# Changes to a nanobody against a Williamsia glutathione transferase

The target, glutathione transferase from Williamsia: MNEKVFHIAFADDWEGAQRFGEYEVSTRGKTLDDVGYIHATTEDKICQTASTVYQDAGLPLVALVIDCQALRAAGGSIAWDDHEQQAAPHAQRPRIMGPLPVDSDVVEPHTLVETSPGEWILG

The starting nanobody, numbered sequentially rather than by an antibody scheme: QVQLQESGGGLVQAGGSLRLSCAASGGTSVLAQMAWFRQAPGKAREFAAGIIDIIGRTDYEDSVKGRFTISRDNAKNTMYLQMNSLKPEDTAVYYCAALLDYVDFSRISLSDVDYWGKGTQVTVSS

The two are predicted to dock like this:
């Protein structure tokens, strides 16, 4: 079954990617070229990531919901990096190993809104 | 491969100050967070202070808050821990830690750390 991973983006960066055909931001303040991959997370880590990395920015956010099978079919790939002490699959960290296509079959944006401190919902 | 090297540890009397440094090298642009952990004799290694690379947000374990200040010089890829008003219970090996992913420091654990330094001893005499 699959296989969604999530990337939190500034809405403006995703909008800009619509014009250029690809999204190449790894995380806040760093590009794909800077890091070598685009940061991604599992659904259960969205709120922690949004609060840790983005809360103080005060800018609109989207959660990019990525269909892993569709990404692979489009020529992309996802690597799952393990910490040495984390053998369980749910502890793995997804990494998107190239640019994200602007293709609604691959990437679906959802508005990400903070409803109270540290609590976020996808719209 | 990221490598971390601590320095600045030593012996100091209670009430004194020390400044620890952690120099990072080897592809450091991948680092999301850095932190100091410490391990007192007979105890588990525990978070002391942390910093998020790109936004400079810091956090501290309650017992050091107000006495320790973490900072980073991005040009030198070096993290610092200024430790003031030192107490005998601050005696520990202090470890530099680097993380490839973002973690809420209030929930950080040893398994979140991707790279460790070798540690530097801080001894606070009464």
């Amino acid at each position: 079954m699959n296989e969604k991973v999530f990337h939190i983006a500034f809405a403006d960066d995703w909008e800009g990617a619509q014009r250029f055909g690809e999204y190449e931001v790894s995380t806040r303040g760093k590009t794909l070229d800077d890091v070598g991959y685009i940061h991604a997370t599992t659904e259960d880590k969205i709120c922690q990531t949004a609060s840790t990395v983005y809360q103080d920015a005060g800018l609109p956010l989207v959660a990019l919901v990525i269909d892993c099978q569709a990404l692979r079919a489009a020529g992309g790939s996802i690597a799952w990096d393990d910490h040495e002490q984390q053998a369980a699959p749910h502890a793995q960290r997804p990494r998107i190993m190239g640019p994200l296509p602007v293709d609604s079959d691959v990437v679906e944006p959802h508005t990400l809104v903070e409803t109270s401190p540290g609590e976020w919902i996808l719209g | 491969q990221v490598q971390l090297q601590e320095s600045g540890g030593g012996l100091v009397q209670a009430g004194g100050s020390l400044r620890l440094s952690c120099a990072a090298s080897g592809g450091t642009s991948v680092l999301a967070q850095m932190a100091w952990f410490r391990q007192a004799p007979g105890k588990a290694r525990e978070f002391a202070a942390g910093i998020i690379d790109i936004i400079g947000r810091t956090d501290y374990e309650d017992s050091v808050k107000g006495r320790f200040t973490i900072s980073r010089d991005n040009a030198k890829n070096t993290m610092y821990l200024q430790m003031n008003s030192l107490k005998p219970e601050d005696t520990a090996v202090y470890y530099c830690a680097a993380l490839l992913d973002y973690v809420d420091f209030s929930r950080i654990s040893l398994s979140d750390v991707d790279y460790w330094g070798k540690g530097t001893q801080v001894t606070v005499s009464s």

Nothing here has been tested at the bench: all structures and effects on binding are a model's predictions.

## p.Ala32Leu

Replacing Ala32 in CDR1 with leucine gives a better predicted binder than the starting nanobody. Alanine makes no lasting contact, whereas leucine rests against the target's Lys30. Lysine carries its charge at the end of a hydrocarbon stem, so it can suit a nonpolar neighbor. That packing plausibly outweighs the loss of the salt bridge from the binder's Asp53 to the same lysine. This design becomes the parent.

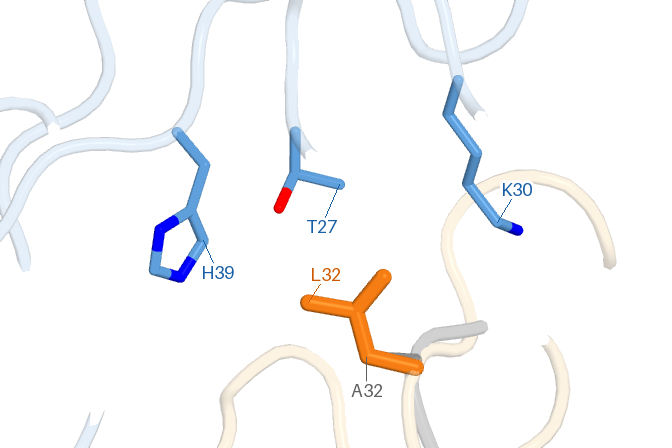
The p.Ala32Leu change, with the old side chain in gray, the new one in orange, and target residues Thr27, Lys30 and His39 in blue. Throughout, dashed lines are the polar contacts of just the one model drawn; some don't hold up in repeat predictions, and the text doesn't count them.

## p.Ile54Val/p.Arg107Thr

Together, these changes make a better predicted binder than the parent. In CDR2, Ile54 lies against the target's Gly29, and the smaller valine contacts both Gly29 and Arg28. In CDR3, Arg107 only grazes the target's Gln48, and threonine has no regular partner. The binder's Asp53 also regains its salt bridge to target Lys30. Less bulk may let CDR2 settle against the target loop, but neither change can be credited separately. Both are carried forward.

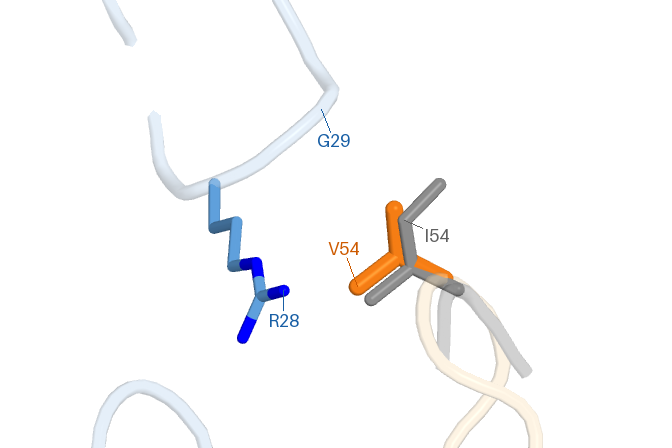
The p.Ile54Val change beside target residues Arg28 and Gly29.

## p.Asp104Lys

This charge reversal in CDR3 yields a poorer predicted binder. Aspartate and lysine both just brush Gln48 and Thr52 on a target helix, so the contacts do not explain the decline. The parent keeps Asp104.

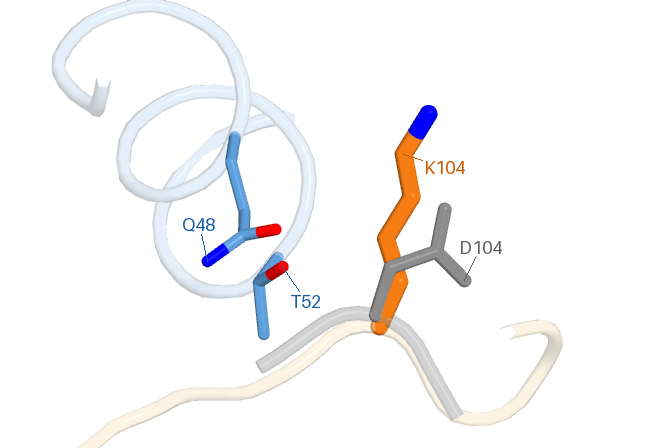
The p.Asp104Lys change near target residues Gln48 and Thr52.

## p.Val30Ile/p.Ile55Tyr

With two larger side chains, the design is a much poorer predicted binder. In CDR1, Val30 lightly touches the target's Val35 and Tyr37, while isoleucine sits firmly against Val35. In CDR2, Tyr55 keeps the contact Ile55 makes with target Arg28 and adds Val53. However, the binder's Val54 leaves target Gly29. The extra bulk may disturb the fit of the loops, though either change could be responsible. Neither is kept.

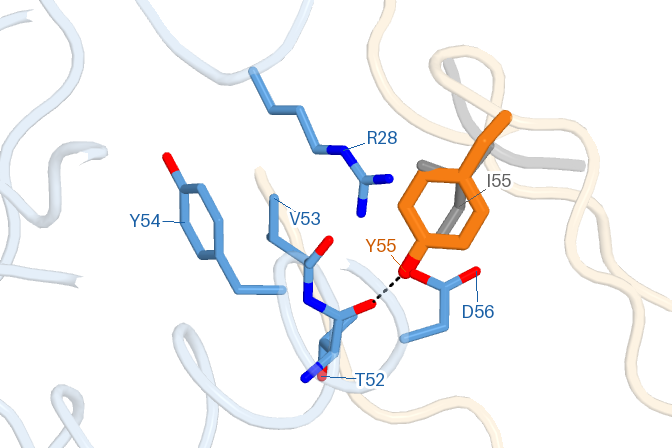
The p.Ile55Tyr change with target residues Arg28, Thr52, Val53, Tyr54 and Asp56.

## p.Leu32Ile/p.Asp104Asn

This pair also makes a far poorer predicted binder than the parent. Ile32 retains leucine's contact with target Lys30 and adds His39, while Asn104, like aspartate, skims target Gln48 and Thr52. The losses lie elsewhere: the binder's Arg57 gives up a hydrogen bond to the backbone of target Ser51, and its Tyr102 loses a backbone hydrogen bond with Gln48. The changes may thus loosen the hold on the target helix indirectly. The parent stands.

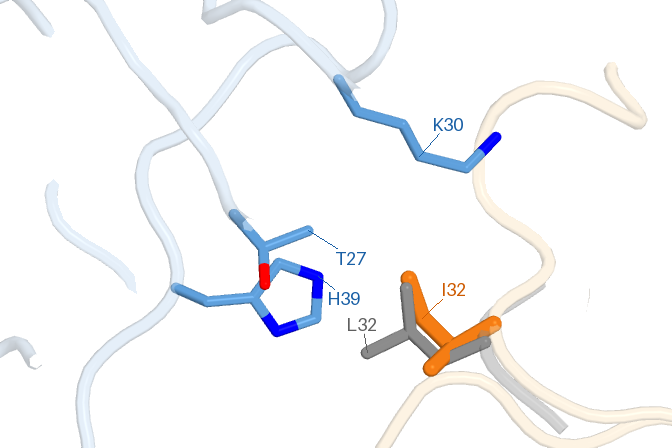
The p.Leu32Ile change among target residues Thr27, Lys30 and His39.

## p.Leu31Ile

A better predicted binder results from exchanging Leu31 for its isomer. Both residues hydrogen-bond to the target's Lys30 through their backbone, but the neighboring binder residue, Val30, now nestles against target Tyr37. Isoleucine branches closer to the main chain than leucine does, which may favor a CDR1 shape that fits this surface. This design is the new parent.

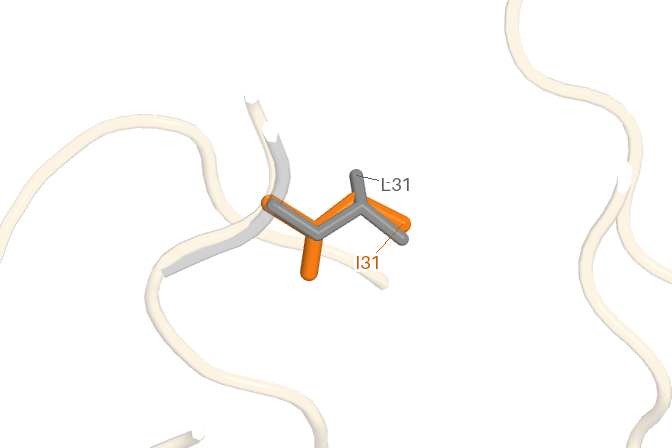
The p.Leu31Ile change, with no target residue near enough to be drawn.

## p.Val30Thr

Threonine at position 30 leaves an about equally good predicted binder. It resembles valine in shape, with a hydroxyl replacing a methyl group, and it preserves the contact with target Tyr37. The backbone hydrogen bond from the binder's Ile31 to target Lys30 disappears at no evident overall cost. Shape may matter more here than strict hydrophobicity. The parent retains valine.

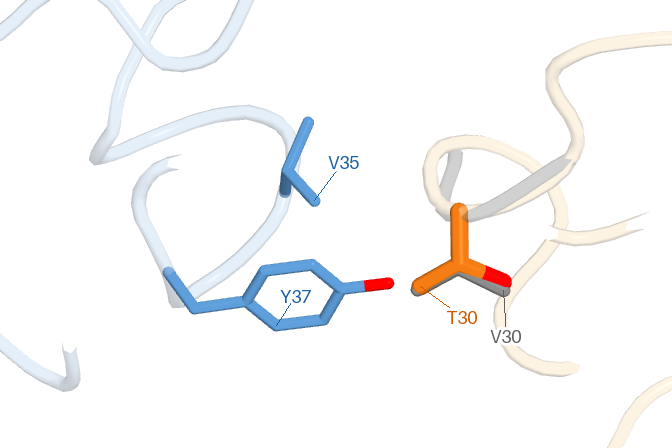
The p.Val30Thr change beside target residues Val35 and Tyr37.

## p.Gln33His/p.Asp112Ser

The doubly changed design is a far poorer predicted binder. In CDR1, histidine has the same faint contact with target Thr52 as Gln33, and in CDR3, serine drops the marginal contact of Asp112 with target His83. Around the target's His39, the binder's Asp101 loses its hydrogen bond and Tyr102 its packing, while Leu32 moves into contact. A new backbone hydrogen bond from binder Leu100 to target Arg95 apparently does not compensate. One or both original residues may help position CDR3, and both stay.

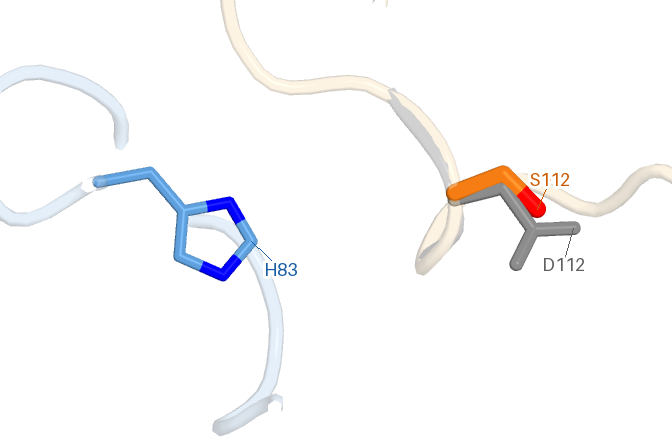
The p.Asp112Ser change near target residue His83.

## p.Asp114Asn

Neutralizing Asp114 in CDR3 produces a much poorer predicted binder. The aspartate forms a salt bridge with the target's Arg93 and both hydrogen-bonds to and rests against His83, despite the like charge of nearby target Asp81. Asparagine is similar in size but holds none of these contacts.

The whole nanobody shifts. Its Ser29 trades hydrogen bonds with target Lys30 and Asp34 for one with Tyr37, and its Val30 leaves Tyr37. Binder residues Leu32 and Val54 now meet target Arg93 and Thr27, respectively. The negative charge therefore appears to anchor the parent's pose, and Asp114 is retained.

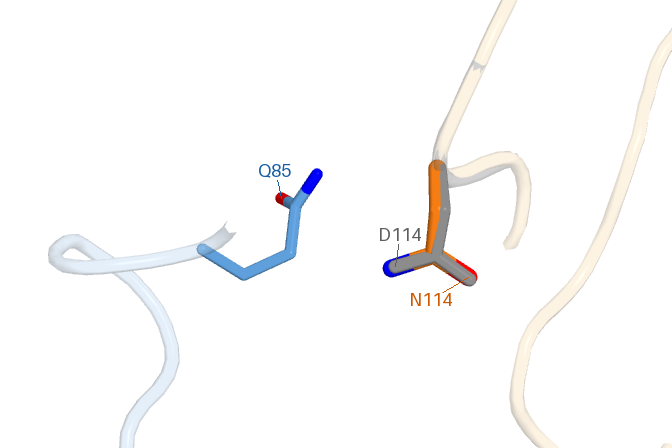
The p.Asp114Asn change with target residue Gln85, the old binder superimposed on the new pose.

## p.Asp101Gly

Glycine at this CDR3 position makes the nanobody a poorer predicted binder. Asp101 hydrogen-bonds to the target's His39 and lies against Arg93, whereas glycine loses the bond and scarcely reaches the arginine. The binder's Tyr102 also leaves His39, although Leu32 gains contact with it. Removing the side chain probably costs both a polar partner and some loop rigidity. The parent is unchanged.

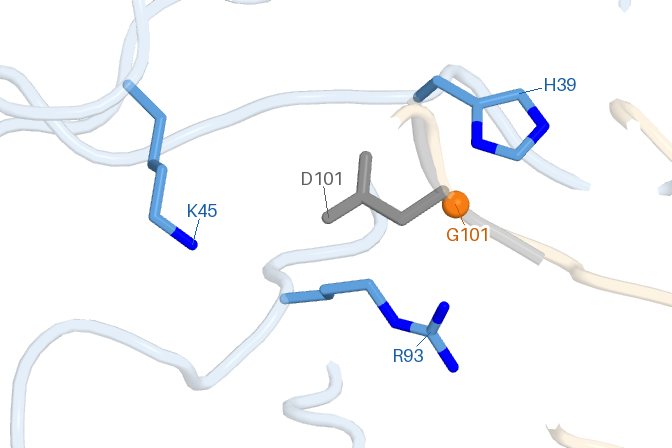
The p.Asp101Gly change with target residues His39, Lys45 and Arg93.

## p.Ile55Lys/p.Val103Ala

Compared with the parent, this is a far poorer predicted binder. Ile55 offers a nonpolar surface to the target's Arg28, while lysine brings a like charge close to it. Lys55 does gain a salt bridge with target Asp56 and a hydrogen bond to the Thr52 backbone. In CDR3, Ala103 remains as peripheral to target Gln48 and Thr52 as valine. Repulsion and lost packing could outweigh the new bonds, but the alanine may contribute too. Both changes are discarded.

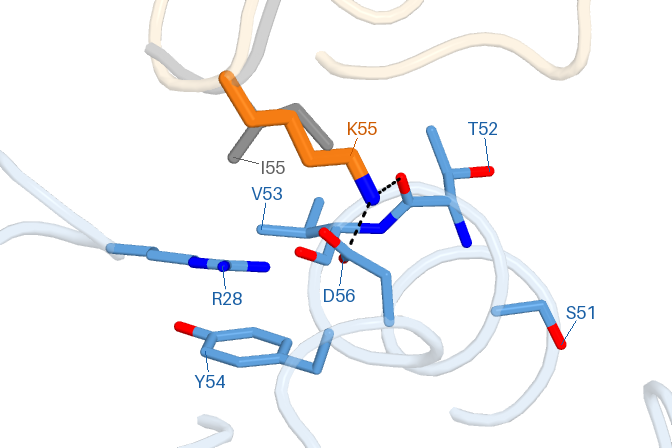
The p.Ile55Lys change with target residues Arg28, Ser51, Thr52, Val53, Tyr54 and Asp56.

## p.Ser29Leu/p.Val103Ile

These changes give a much poorer predicted binder. In CDR1, Ser29 hydrogen-bonds through its backbone to target Lys30 and through its hydroxyl to the backbone of Asp34. Leucine has no hydroxyl and instead sits against target Tyr37, bonding to it through the backbone. Ile103 loses valine's slight contact with the target helix.

The pose moves, separating the binder's Ile31 and Leu32 from target Lys30, and its Val30 from Tyr37, although its Asp101 gains a salt bridge with target Lys45. Losing serine's bonds is a plausible cause, but is not isolated here. The parent remains.

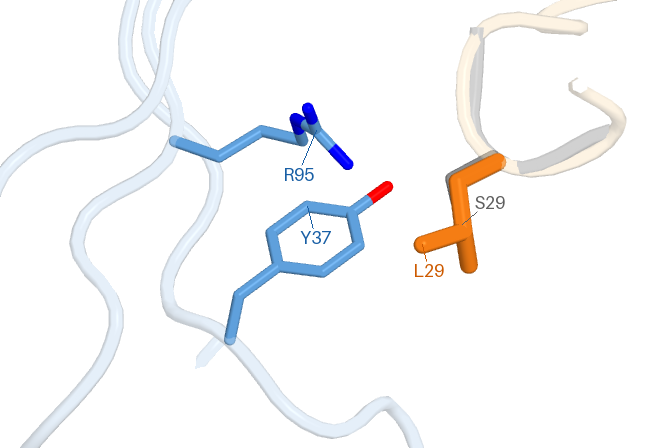
The p.Ser29Leu change with target residues Tyr37 and Arg95, the old binder superimposed on the new pose.

## p.Arg57Lys

Lysine at this CDR2 position makes neither a better nor a poorer predicted binder. Arg57 forms a salt bridge with target Asp56 and a hydrogen bond to the Thr52 backbone, while lysine merely brushes Ser51 and Thr52. Those bonds seem to add little, perhaps because water competes for them. Arginine stays in the parent.

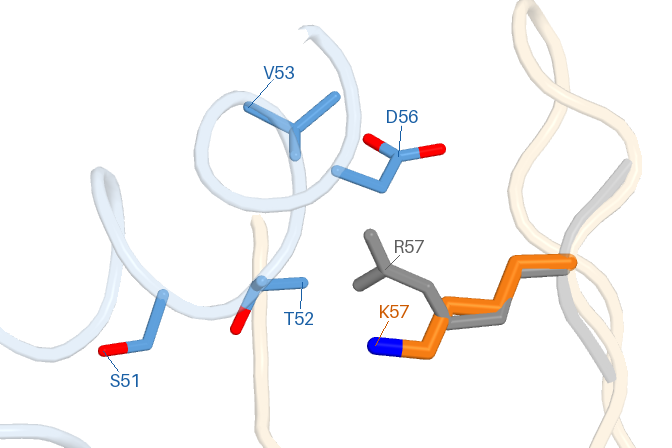
The p.Arg57Lys change near target residues Ser51, Thr52, Val53 and Asp56.

## p.Ser29Tyr/p.Ile31Val

A far poorer predicted binder comes from this CDR1 pair. Tyr29 abandons serine's bonds with target Lys30 and Asp34 and lies against Asp81, while Val31 loses isoleucine's backbone bond to Lys30. The pose shifts again, parting binder Leu32 and Asp53 from target Lys30, and binder Asp101 from His39. Both designs with a bulky residue 29 are displaced, suggesting a need for something small, though each carries a second change. Neither change is adopted.

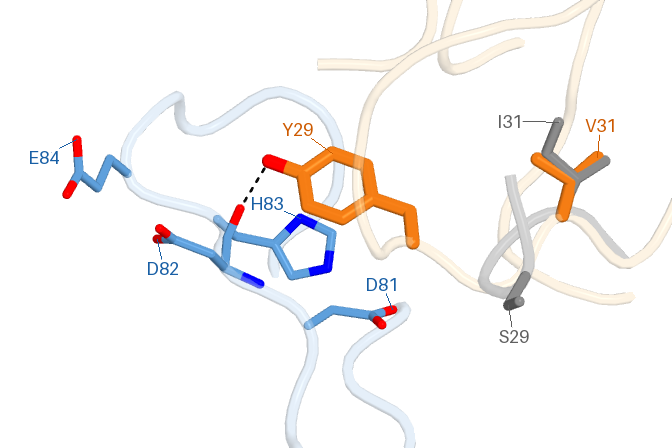
The p.Ser29Tyr/p.Ile31Val changes with target residues Asp81, Asp82, His83 and Glu84, the old binder superimposed on the new pose.

## p.Leu32Ile

Made alone, in the parent that now carries Ile31, this change gives a poorer predicted binder. Isoleucine again keeps leucine's contact with target Lys30 and adds His39. Meanwhile, the binder's Tyr102 loses its packing with His39 and its backbone bond with Gln48, and its Val30 leaves target Tyr37. Branching near the backbone may crowd the meeting point of CDR1 and CDR3. Leucine is kept.

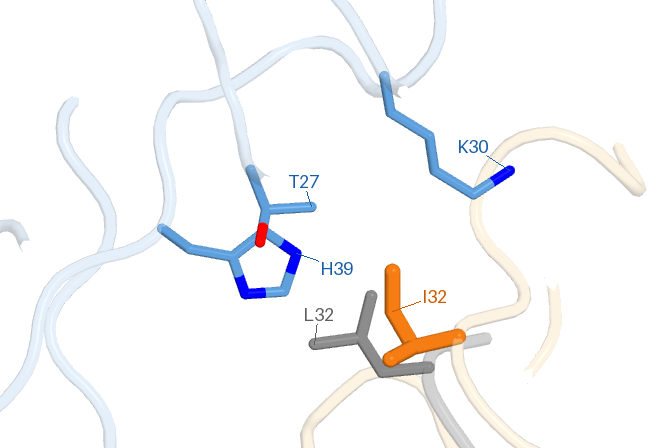
The p.Leu32Ile change beside target residues Thr27, Lys30 and His39.

## The resulting nanobody and what the target favors

The best design carries p.Leu31Ile/p.Ala32Leu/p.Ile54Val/p.Arg107Thr. It is a far better predicted binder than the start, with a confidently modelled interface.

Its sequence: QVQLQESGGGLVQAGGSLRLSCAASGGTSVILQMAWFRQAPGKAREFAAGIIDVIGRTDYEDSVKGRFTISRDNAKNTMYLQMNSLKPEDTAVYYCAALLDYVDFSTISLSDVDYWGKGTQVTVSS

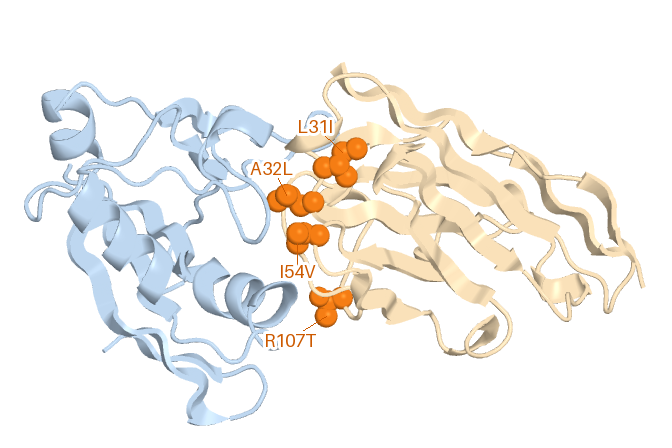
The final complex, with the target in pale blue, the binder in pale orange, and side chains that differ from the start as orange spheres.

Around the target loop from Arg28 to Lys30, the predictions favor aliphatic side chains of the right shape. In the binder, that means leucine rather than alanine or isoleucine at 32, and isoleucine at 31, apparently to shape CDR1. Val54 and Ile55 line the same loop, and Ser29 and Asp53 supply polar contacts with Lys30.

Near the target's His39, His83 and Arg93, the predictions favor aspartates at binder positions 101 and 114, with the charge at 114 especially important. Binder Tyr102, which is never varied, spans target Thr27, His39 and the helix from Gln48 to Val53. There is some latitude at binder position 30, which accepts threonine, and at 57, which accepts lysine.

The predictions argue against removing either of those aspartates or placing lysine at 104. Less certainly, since the evidence comes from paired changes, they disfavor bulk at 29 and tyrosine or lysine at 55. Above all, they favor preserving the joint fit of the binder's loops over adding a contact that displaces its neighbors.